User: The target is a GntR family transcriptional regulator from Actinomycetes. Where does this nanobody sit on it?

Target sequence: MLITIDPESTEPLYGQLVAQVRGAILRGDVGPGDKLPGARDLAASLGINMHTVLRAYTTLRDEGAIELRRGRGAVVTAKGLDSHEIEQAARRLLEVARRHGLTLPQIHAALDQEASS

Starting nanobody: EVQLVESGGGVVQPGRSLRLSCAASGFDIGLYWMHWVRQAPGKGLEWIGNIDIYGLIDYNPSLKSLVTISRDDSTNTLYLQMNSLRAEDTAIYYCARDPGDDGDEPSLEDAYWGKGTLVTVSS

The predicted pose of the binder on its target:
Amino acid sequence: MLITIDPESTEPLYGQLVAQVRGAILRGDVGPGDKLPGARDLAASLGINMHTVLRAYTTLRDEGAIELRRGRGAVVTAKGLDSHEIEQAARRLLEVARRHGLTLPQIHAALDQEASS
Amino acid sequence: EVQLVESGGGVVQPGRSLRLSCAASGFDIGLYWMHWVRQAPGKGLEWIGNIDIYGLIDYNPSLKSLVTISRDDSTNTLYLQMNSLRAEDTAIYYCARDPGDDGDEPSLEDAYWGKGTLVTVSS
Repeated sequence: MLITIDPESTEPLYGQLVAQVRGAILRGDVGPGDKLPGARDLAASLGINMHTVLRAYTTLRDEGAIELRRGRGAVVTAKGLDSHEIEQAARRLLEVARRHGLTLPQIHAALDQEASS
Repeated sequence: EVQLVESGGGVVQPGRSLRLSCAASGFDIGLYWMHWVRQAPGKGLEWIGNIDIYGLIDYNPSLKSLVTISRDDSTNTLYLQMNSLRAEDTAIYYCARDPGDDGDEPSLEDAYWGKGTLVTVSS
């Protein structure tokens, strides 16, 4: 798994890490049961404060993307597969929308209508 | 420079409660596995419990109902609350810093130890 940090970004470093790990899960670069790098090792390799990595990993745990297991570290959960399910459902929606010539704003409106029913 | 200073020990009557402190300096206590360990007179070391770098706590099963570990990151201090003290709880109580990462199995072999604080439970 490749993680990159942009120190020039206005996004907090921990938020960049969260997005990078979430993206890797969505792409399938890591899956359920896969272990993320140790927090101390990752901080050293990126040249960032270890507290930043701890905050990112606890954020991912609170979102259900990973578990933090004593002595085993950060492990991707089955919820990562749920992210793939949502992505696949979105692809199916866009395929149907394309067949009927819907624009992106029209798709958004349809989703809003369903959410309010 | 790393230091661990335990305090709060002393003579206490059976049945009472006592809170021990471990003040850390020279490092951030939240970045390490931290342990409480005790040694009764004439006995070996007995592990009480630890807290990992994510704040997850584990206890010696035989002591779990009697002790509570907590950590205050703002004061860089580790705590041990002990309840319903008995004479057999008389010991020197140590805190220790473990150098491991979150994926490591905790071990006291390379730990940095405090000087300890004596707790005497006596009527």

Expert: The site includes target K35 and P37 to D41, helical M50, H51, L54, Y57 and T58, and the strands and loop from L68 to G73. Nanobody CDR1 meets target R40, M50, H51, R70 and G71, CDR2 covers R70 and the patch around L54, and CDR3 reaches G38 to D41 and G73. Numbering is sequential along each chain, not by an antibody scheme. All structures and binding outcomes here are computed predictions, not measurements.

User: What does I29L do in the nanobody's CDR1?

Expert: I29L is predicted to be tolerated, with no real gain. Neither side chain keeps steady contact with the target, and the starting design remains the current lead.

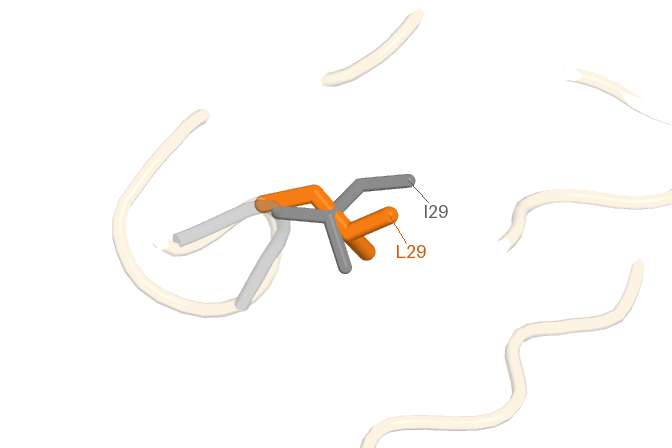
Close-up of I29L, with the old side chain gray and the new one orange; target residues are blue in close-ups, but none is near enough here. In every panel, a dashed line is a polar contact in that particular model; only those that persist from model to model count as bonds in the text.

User: What about D52E with Y54W in CDR2?

Expert: D52E with Y54W is predicted to destabilize the complex greatly. Binder D52 forms a salt bridge with target R70, while binder Y54 rests against target L54, Y57, T58 and L68. The mutant cannot be placed reliably, and neither enlargement can be blamed alone.

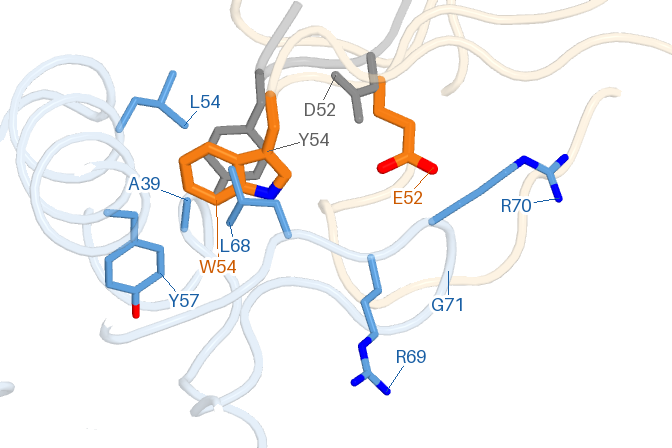
D52E and Y54W, with target residues including L54, Y57, L68 and R70.

User: And D102E with G103Q in CDR3?

Expert: The D102E, G103Q mutant is predicted to bind worse. Binder D102 hydrogen-bonds to the backbones of target A39 and G73, and G103 skims the surface nearby. Longer side chains may fit poorly, though the mutant's position is uncertain.

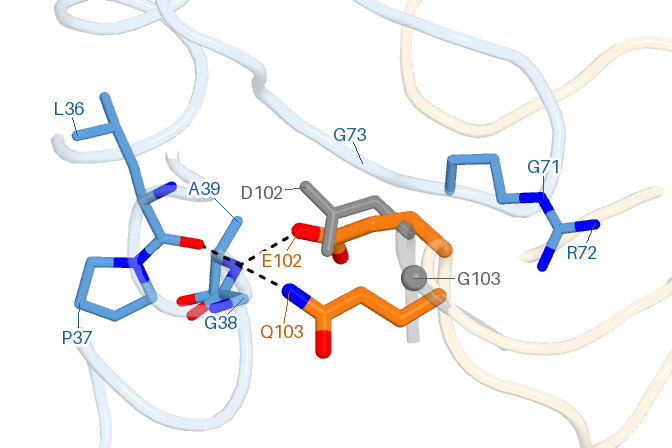
D102E and G103Q, with target L36 to A39 and G71 to G73.

User: How does D58I with D101I fare?

Expert: D58I with D101I is far inferior by the score. Binder D58 in CDR2 only grazes target R70, whereas D101 in CDR3 hydrogen-bonds to the backbone of target A39, R40 and D41. Both carboxylates are removed, and no dependable binding geometry emerges.

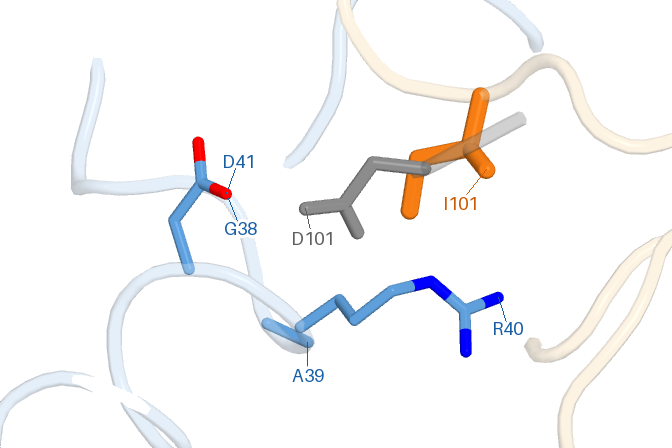
D101I laid onto the earlier design's pose, with target G38 to D41.

User: What happens with Y32L in CDR1?

Expert: Y32L is predicted to be harmful. The tyrosine lies against target R40, and leucine lacks the flat aromatic face that often suits arginine. That explanation is an inference, since the mutant's placement is unresolved.

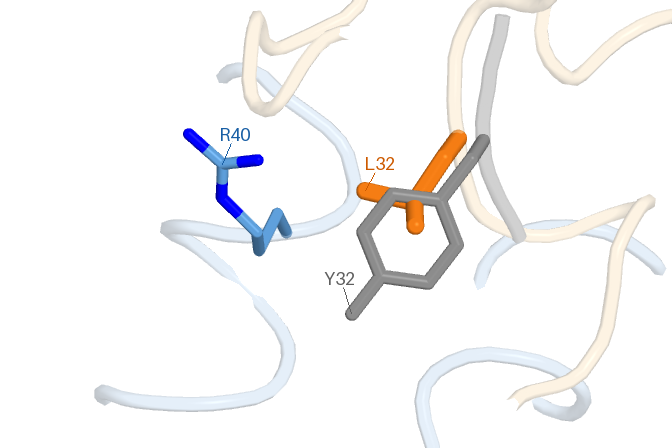
Y32L beside target R40.

User: And I57L in CDR2?

Expert: I57L is predicted to be harmless but no improvement, so it is not kept. Either isomer only brushes target R70. Binder Y54 loses contact with target T58 at no evident cost.

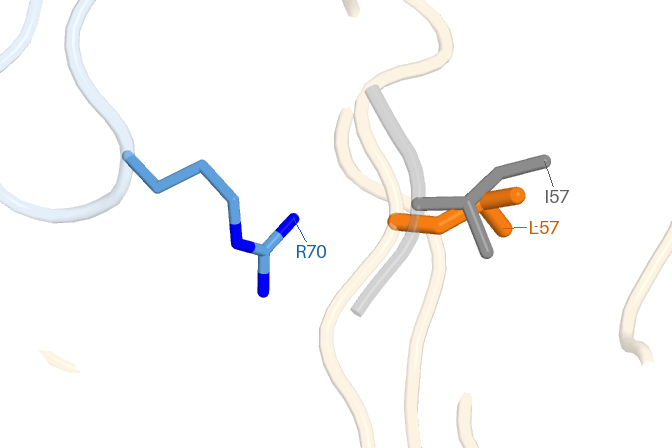
I57L beside target R70.

User: What does D52S do?

Expert: D52S is predicted to destabilize the complex. Serine cannot form aspartate's salt bridge with target R70, a plausible cause, although the mutant has no trustworthy pose.

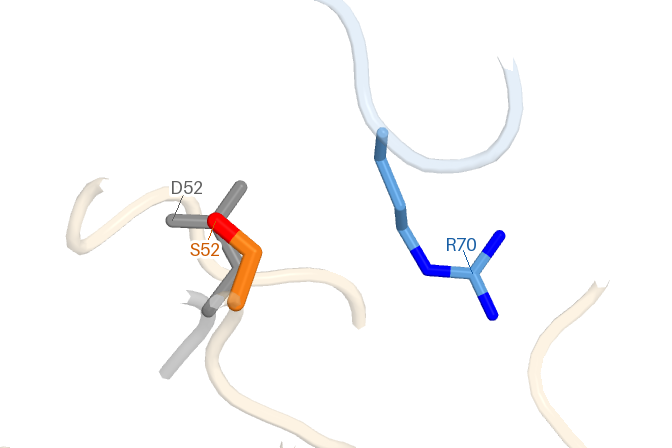
D52S beside target R70.

User: What about D101W?

Expert: D101W is predicted to be severely damaging. Aspartate suits the backbone amides at the start of the target's A39 to D41 helix, despite the like charge of D41. Bulky tryptophan probably cannot cap that helix, and the mutant finds no convincing placement.

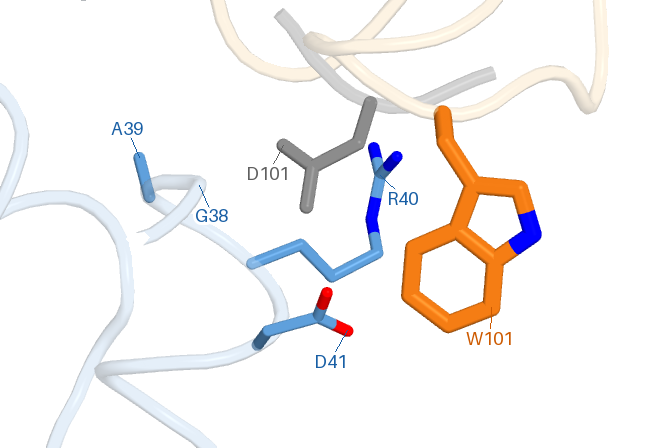
D101W with target G38, A39, R40 and D41.

User: How about G103D with E105V in CDR3?

Expert: G103D with E105V is predicted to stabilize the complex, and this mutant becomes the current lead. Where glycine made only glancing contact, D103 forms a salt bridge with target K35. Position 105 grazes target G71 before and after. The bridge is the likelier explanation, but the pair does not isolate it.

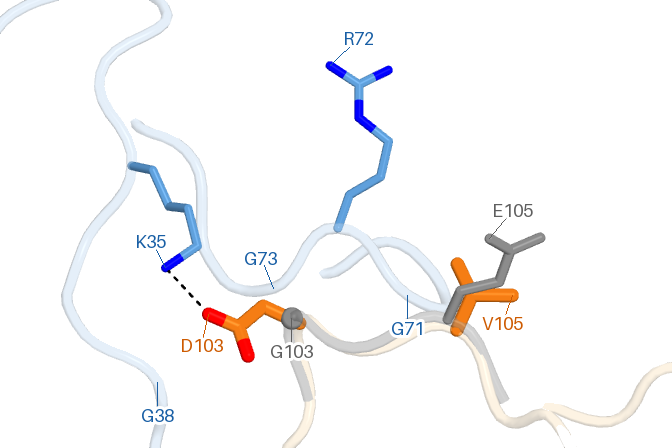
G103D and E105V, with target K35, G38 and G71 to G73.

User: What does P99K do in CDR3?

Expert: P99K is level with the current lead by the score and is not retained. Proline's faint contact with target R40 disappears. Binder Y32 also loses target R40, and binder D101 loses its G38 contact and A39 hydrogen bond. A new backbone hydrogen bond between binder D104 and target G71 may compensate.

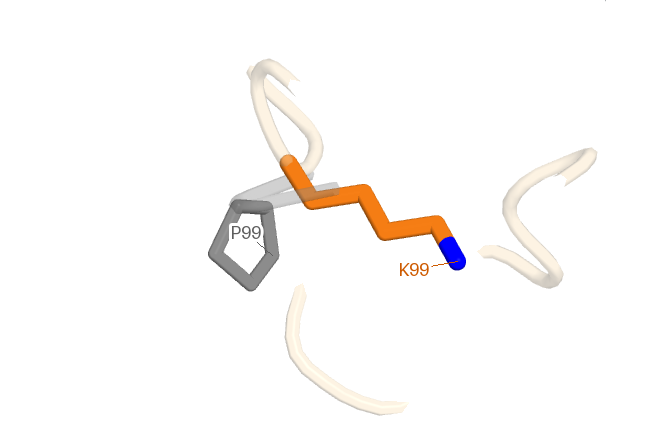
P99K, with no target residue near enough to draw.

User: And Y32Q?

Expert: With Y32Q, the nanobody is predicted to bind worse. Glutamine hardly reaches target R40, suggesting that a polar side chain cannot replace the tyrosine ring's packing.

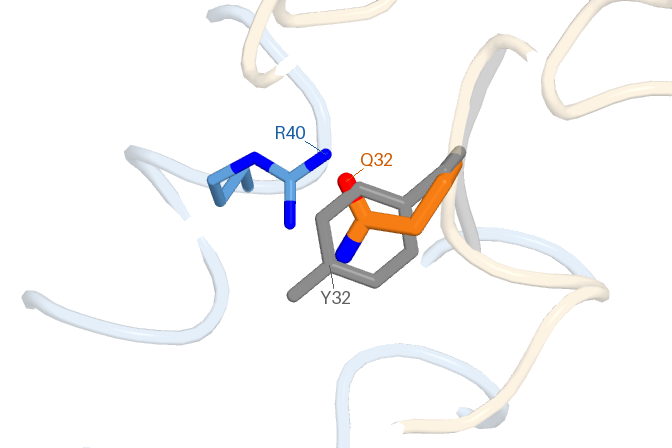
Y32Q beside target R40.

User: How does D58W fare?

Expert: D58W is predicted to be very harmful. Aspartate's slight contact with target R70 does not explain so large an effect, and the mutant's pose is uncertain. Added bulk or lost negative charge near the arginine could matter.

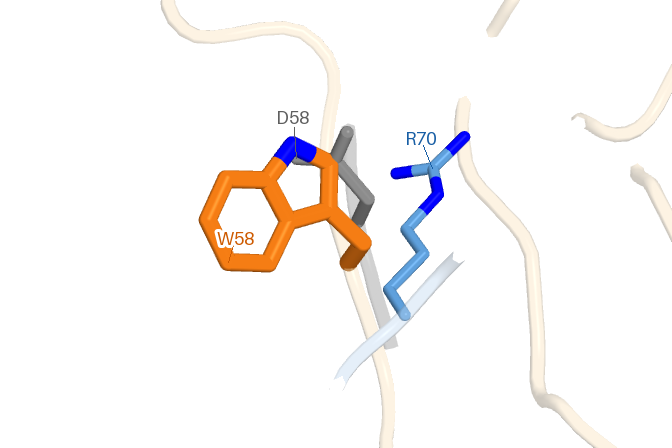
D58W beside target R70.

User: What about E109K in CDR3?

Expert: E109K is predicted to be advantageous and joins the current lead. Neither residue contacts the target consistently, so the contacts leave the gain unexplained.

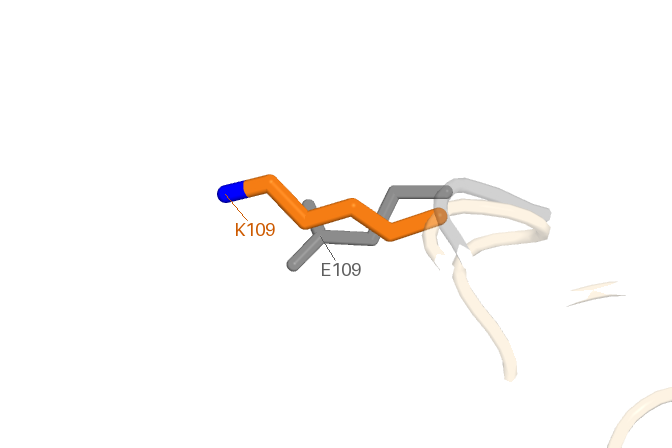
E109K, with no target residue near enough to draw.

User: What happens with Y32H?

Expert: By the score, Y32H is inferior. Histidine only skims target R40, and binder D102 stops packing against target G73. The smaller ring apparently cannot supply tyrosine's reach.

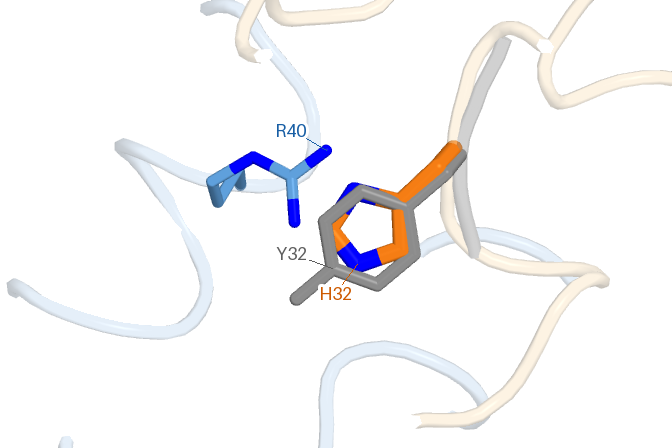
Y32H beside target R40.

User: And I53M in CDR2?

Expert: I53M is predicted to be helpful and is carried forward. Methionine keeps isoleucine's contact with target L54 and also reaches M50. This wider hydrophobic contact seems to outweigh binder Y54 losing target T58 and binder D102 losing target G73.

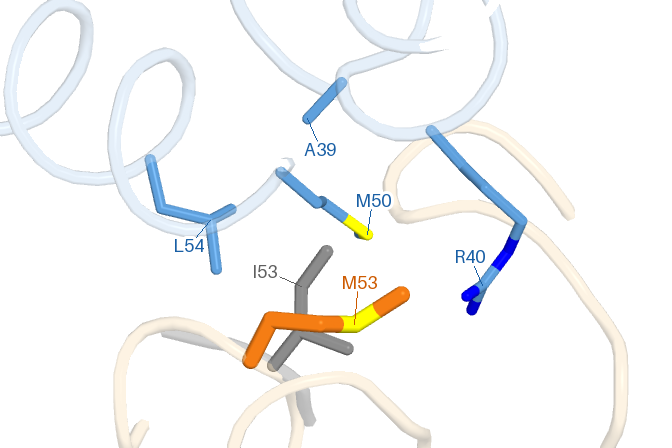
I53M with target A39, R40, M50 and L54.

User: What about W33Y in CDR1 together with M53Q?

Expert: W33Y with M53Q is predicted to bind worse. Tryptophan lies against target R70, whereas tyrosine merely brushes R70 and G71. Glutamine keeps target L54 but gives up M50. Binder D52 regains a salt bridge to R70 that the current lead lacks, and D58 closes against R70, apparently without making up the loss.

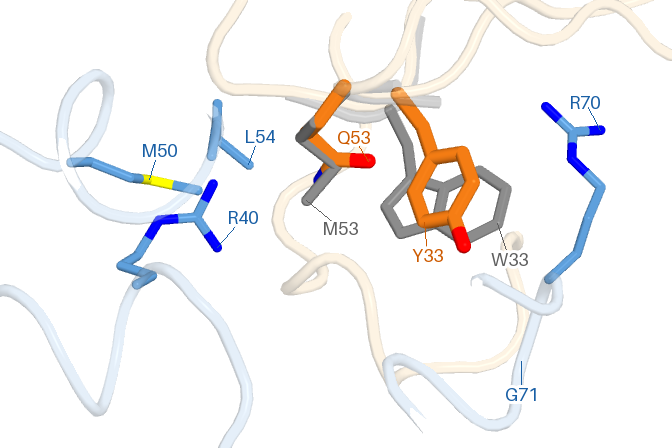
W33Y and M53Q, with target R40, M50, L54, R70 and G71.

User: And W33Y alone?

Expert: Alone, W33Y is predicted to destabilize the complex greatly. Its packing against target R70 vanishes and the pose shifts, breaking hydrogen bonds from binder N50 and L56 to R70 and from binder G100 to target R40. Binder D58 gains a salt bridge to R70, and D102 a backbone bond to target G38. The larger tryptophan ring probably helps hold the interface in place, though why the double mutant suffers less is unclear.

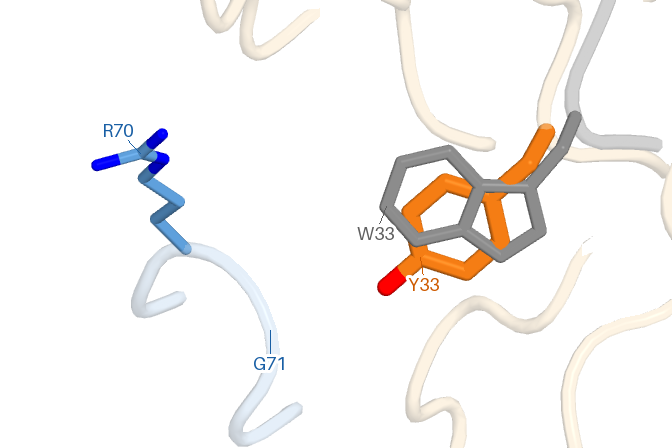
W33Y with target R70 and G71.

User: What does the reversion V105E do?

Expert: V105E is predicted to be neutral, so valine stays. Both residues only graze target G71. This points to G103D as the source of the earlier paired gain.

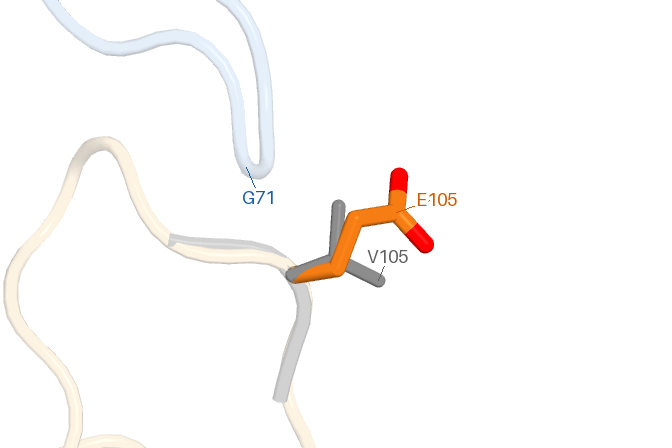
V105E beside target G71.

User: How about D103L?

Expert: D103L is predicted to be damaging. In the current lead, aspartate bridges to target K35, hydrogen-bonds to the G38 backbone and leans on R72. Leucine instead meets target L68, R69, G73 and A74, with a backbone hydrogen bond to G71. These contacts seem a poor exchange for the carboxylate's interactions.

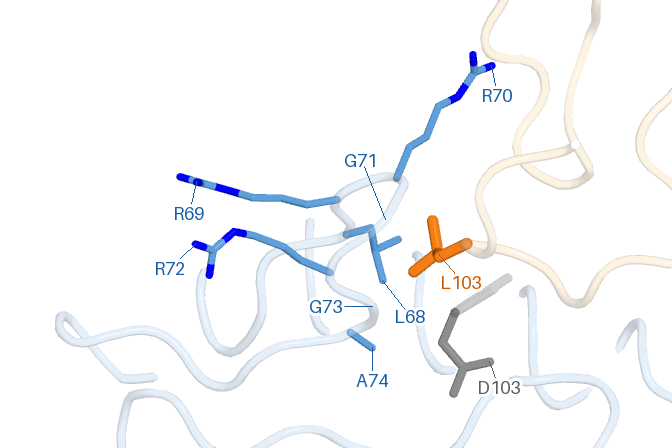
D103L with target L68 to A74.

User: Which design is best overall?

Expert: The current lead, carrying I53M, G103D, E105V and E109K, is predicted to bind far better than the start, and its interface is modelled with confidence.

Final nanobody: EVQLVESGGGVVQPGRSLRLSCAASGFDIGLYWMHWVRQAPGKGLEWIGNIDMYGLIDYNPSLKSLVTISRDDSTNTLYLQMNSLRAEDTAIYYCARDPGDDDDVPSLKDAYWGKGTLVTVSS

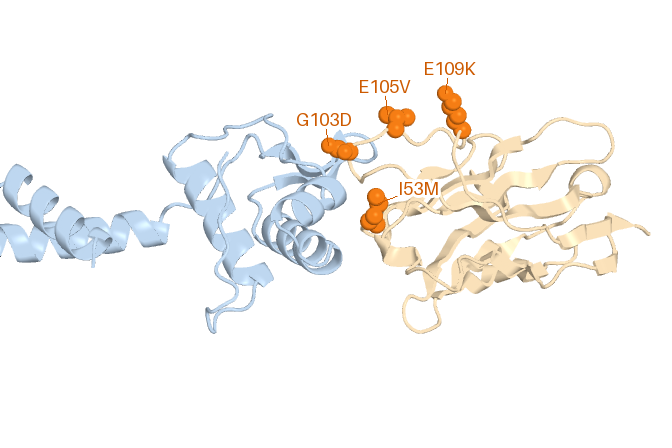
The whole final complex, with the target pale blue, the binder pale orange and side chains that differ from the start as orange spheres.

User: What does this target want from a binder?

Expert: The predictions favor short acidic side chains in CDR3: D101 and D102 against the backbone at the start of the target's A39 helix, and D103 paired with target K35. They favor large aromatics against the target's arginines, Y32 on R40 and W33 on R70. Binder M53 and Y54 cover the hydrophobic patch of target M50, L54, Y57 and L68, although Y54 is never varied alone. Binder D28, L31, N50, L56 and G100 supply hydrogen bonds but are untested.

Aspartates at binder 52 and 58, near target R70, look worth keeping even without firm contacts in the final model, and K109 is favored for unclear reasons. Positions 29, 57, 99 and 105 tolerate the substitutions tried. The predictions argue against shrinking the aromatics at 32 and 33, or trading the aspartates at 58, 101 and 103 for bulky hydrophobic residues.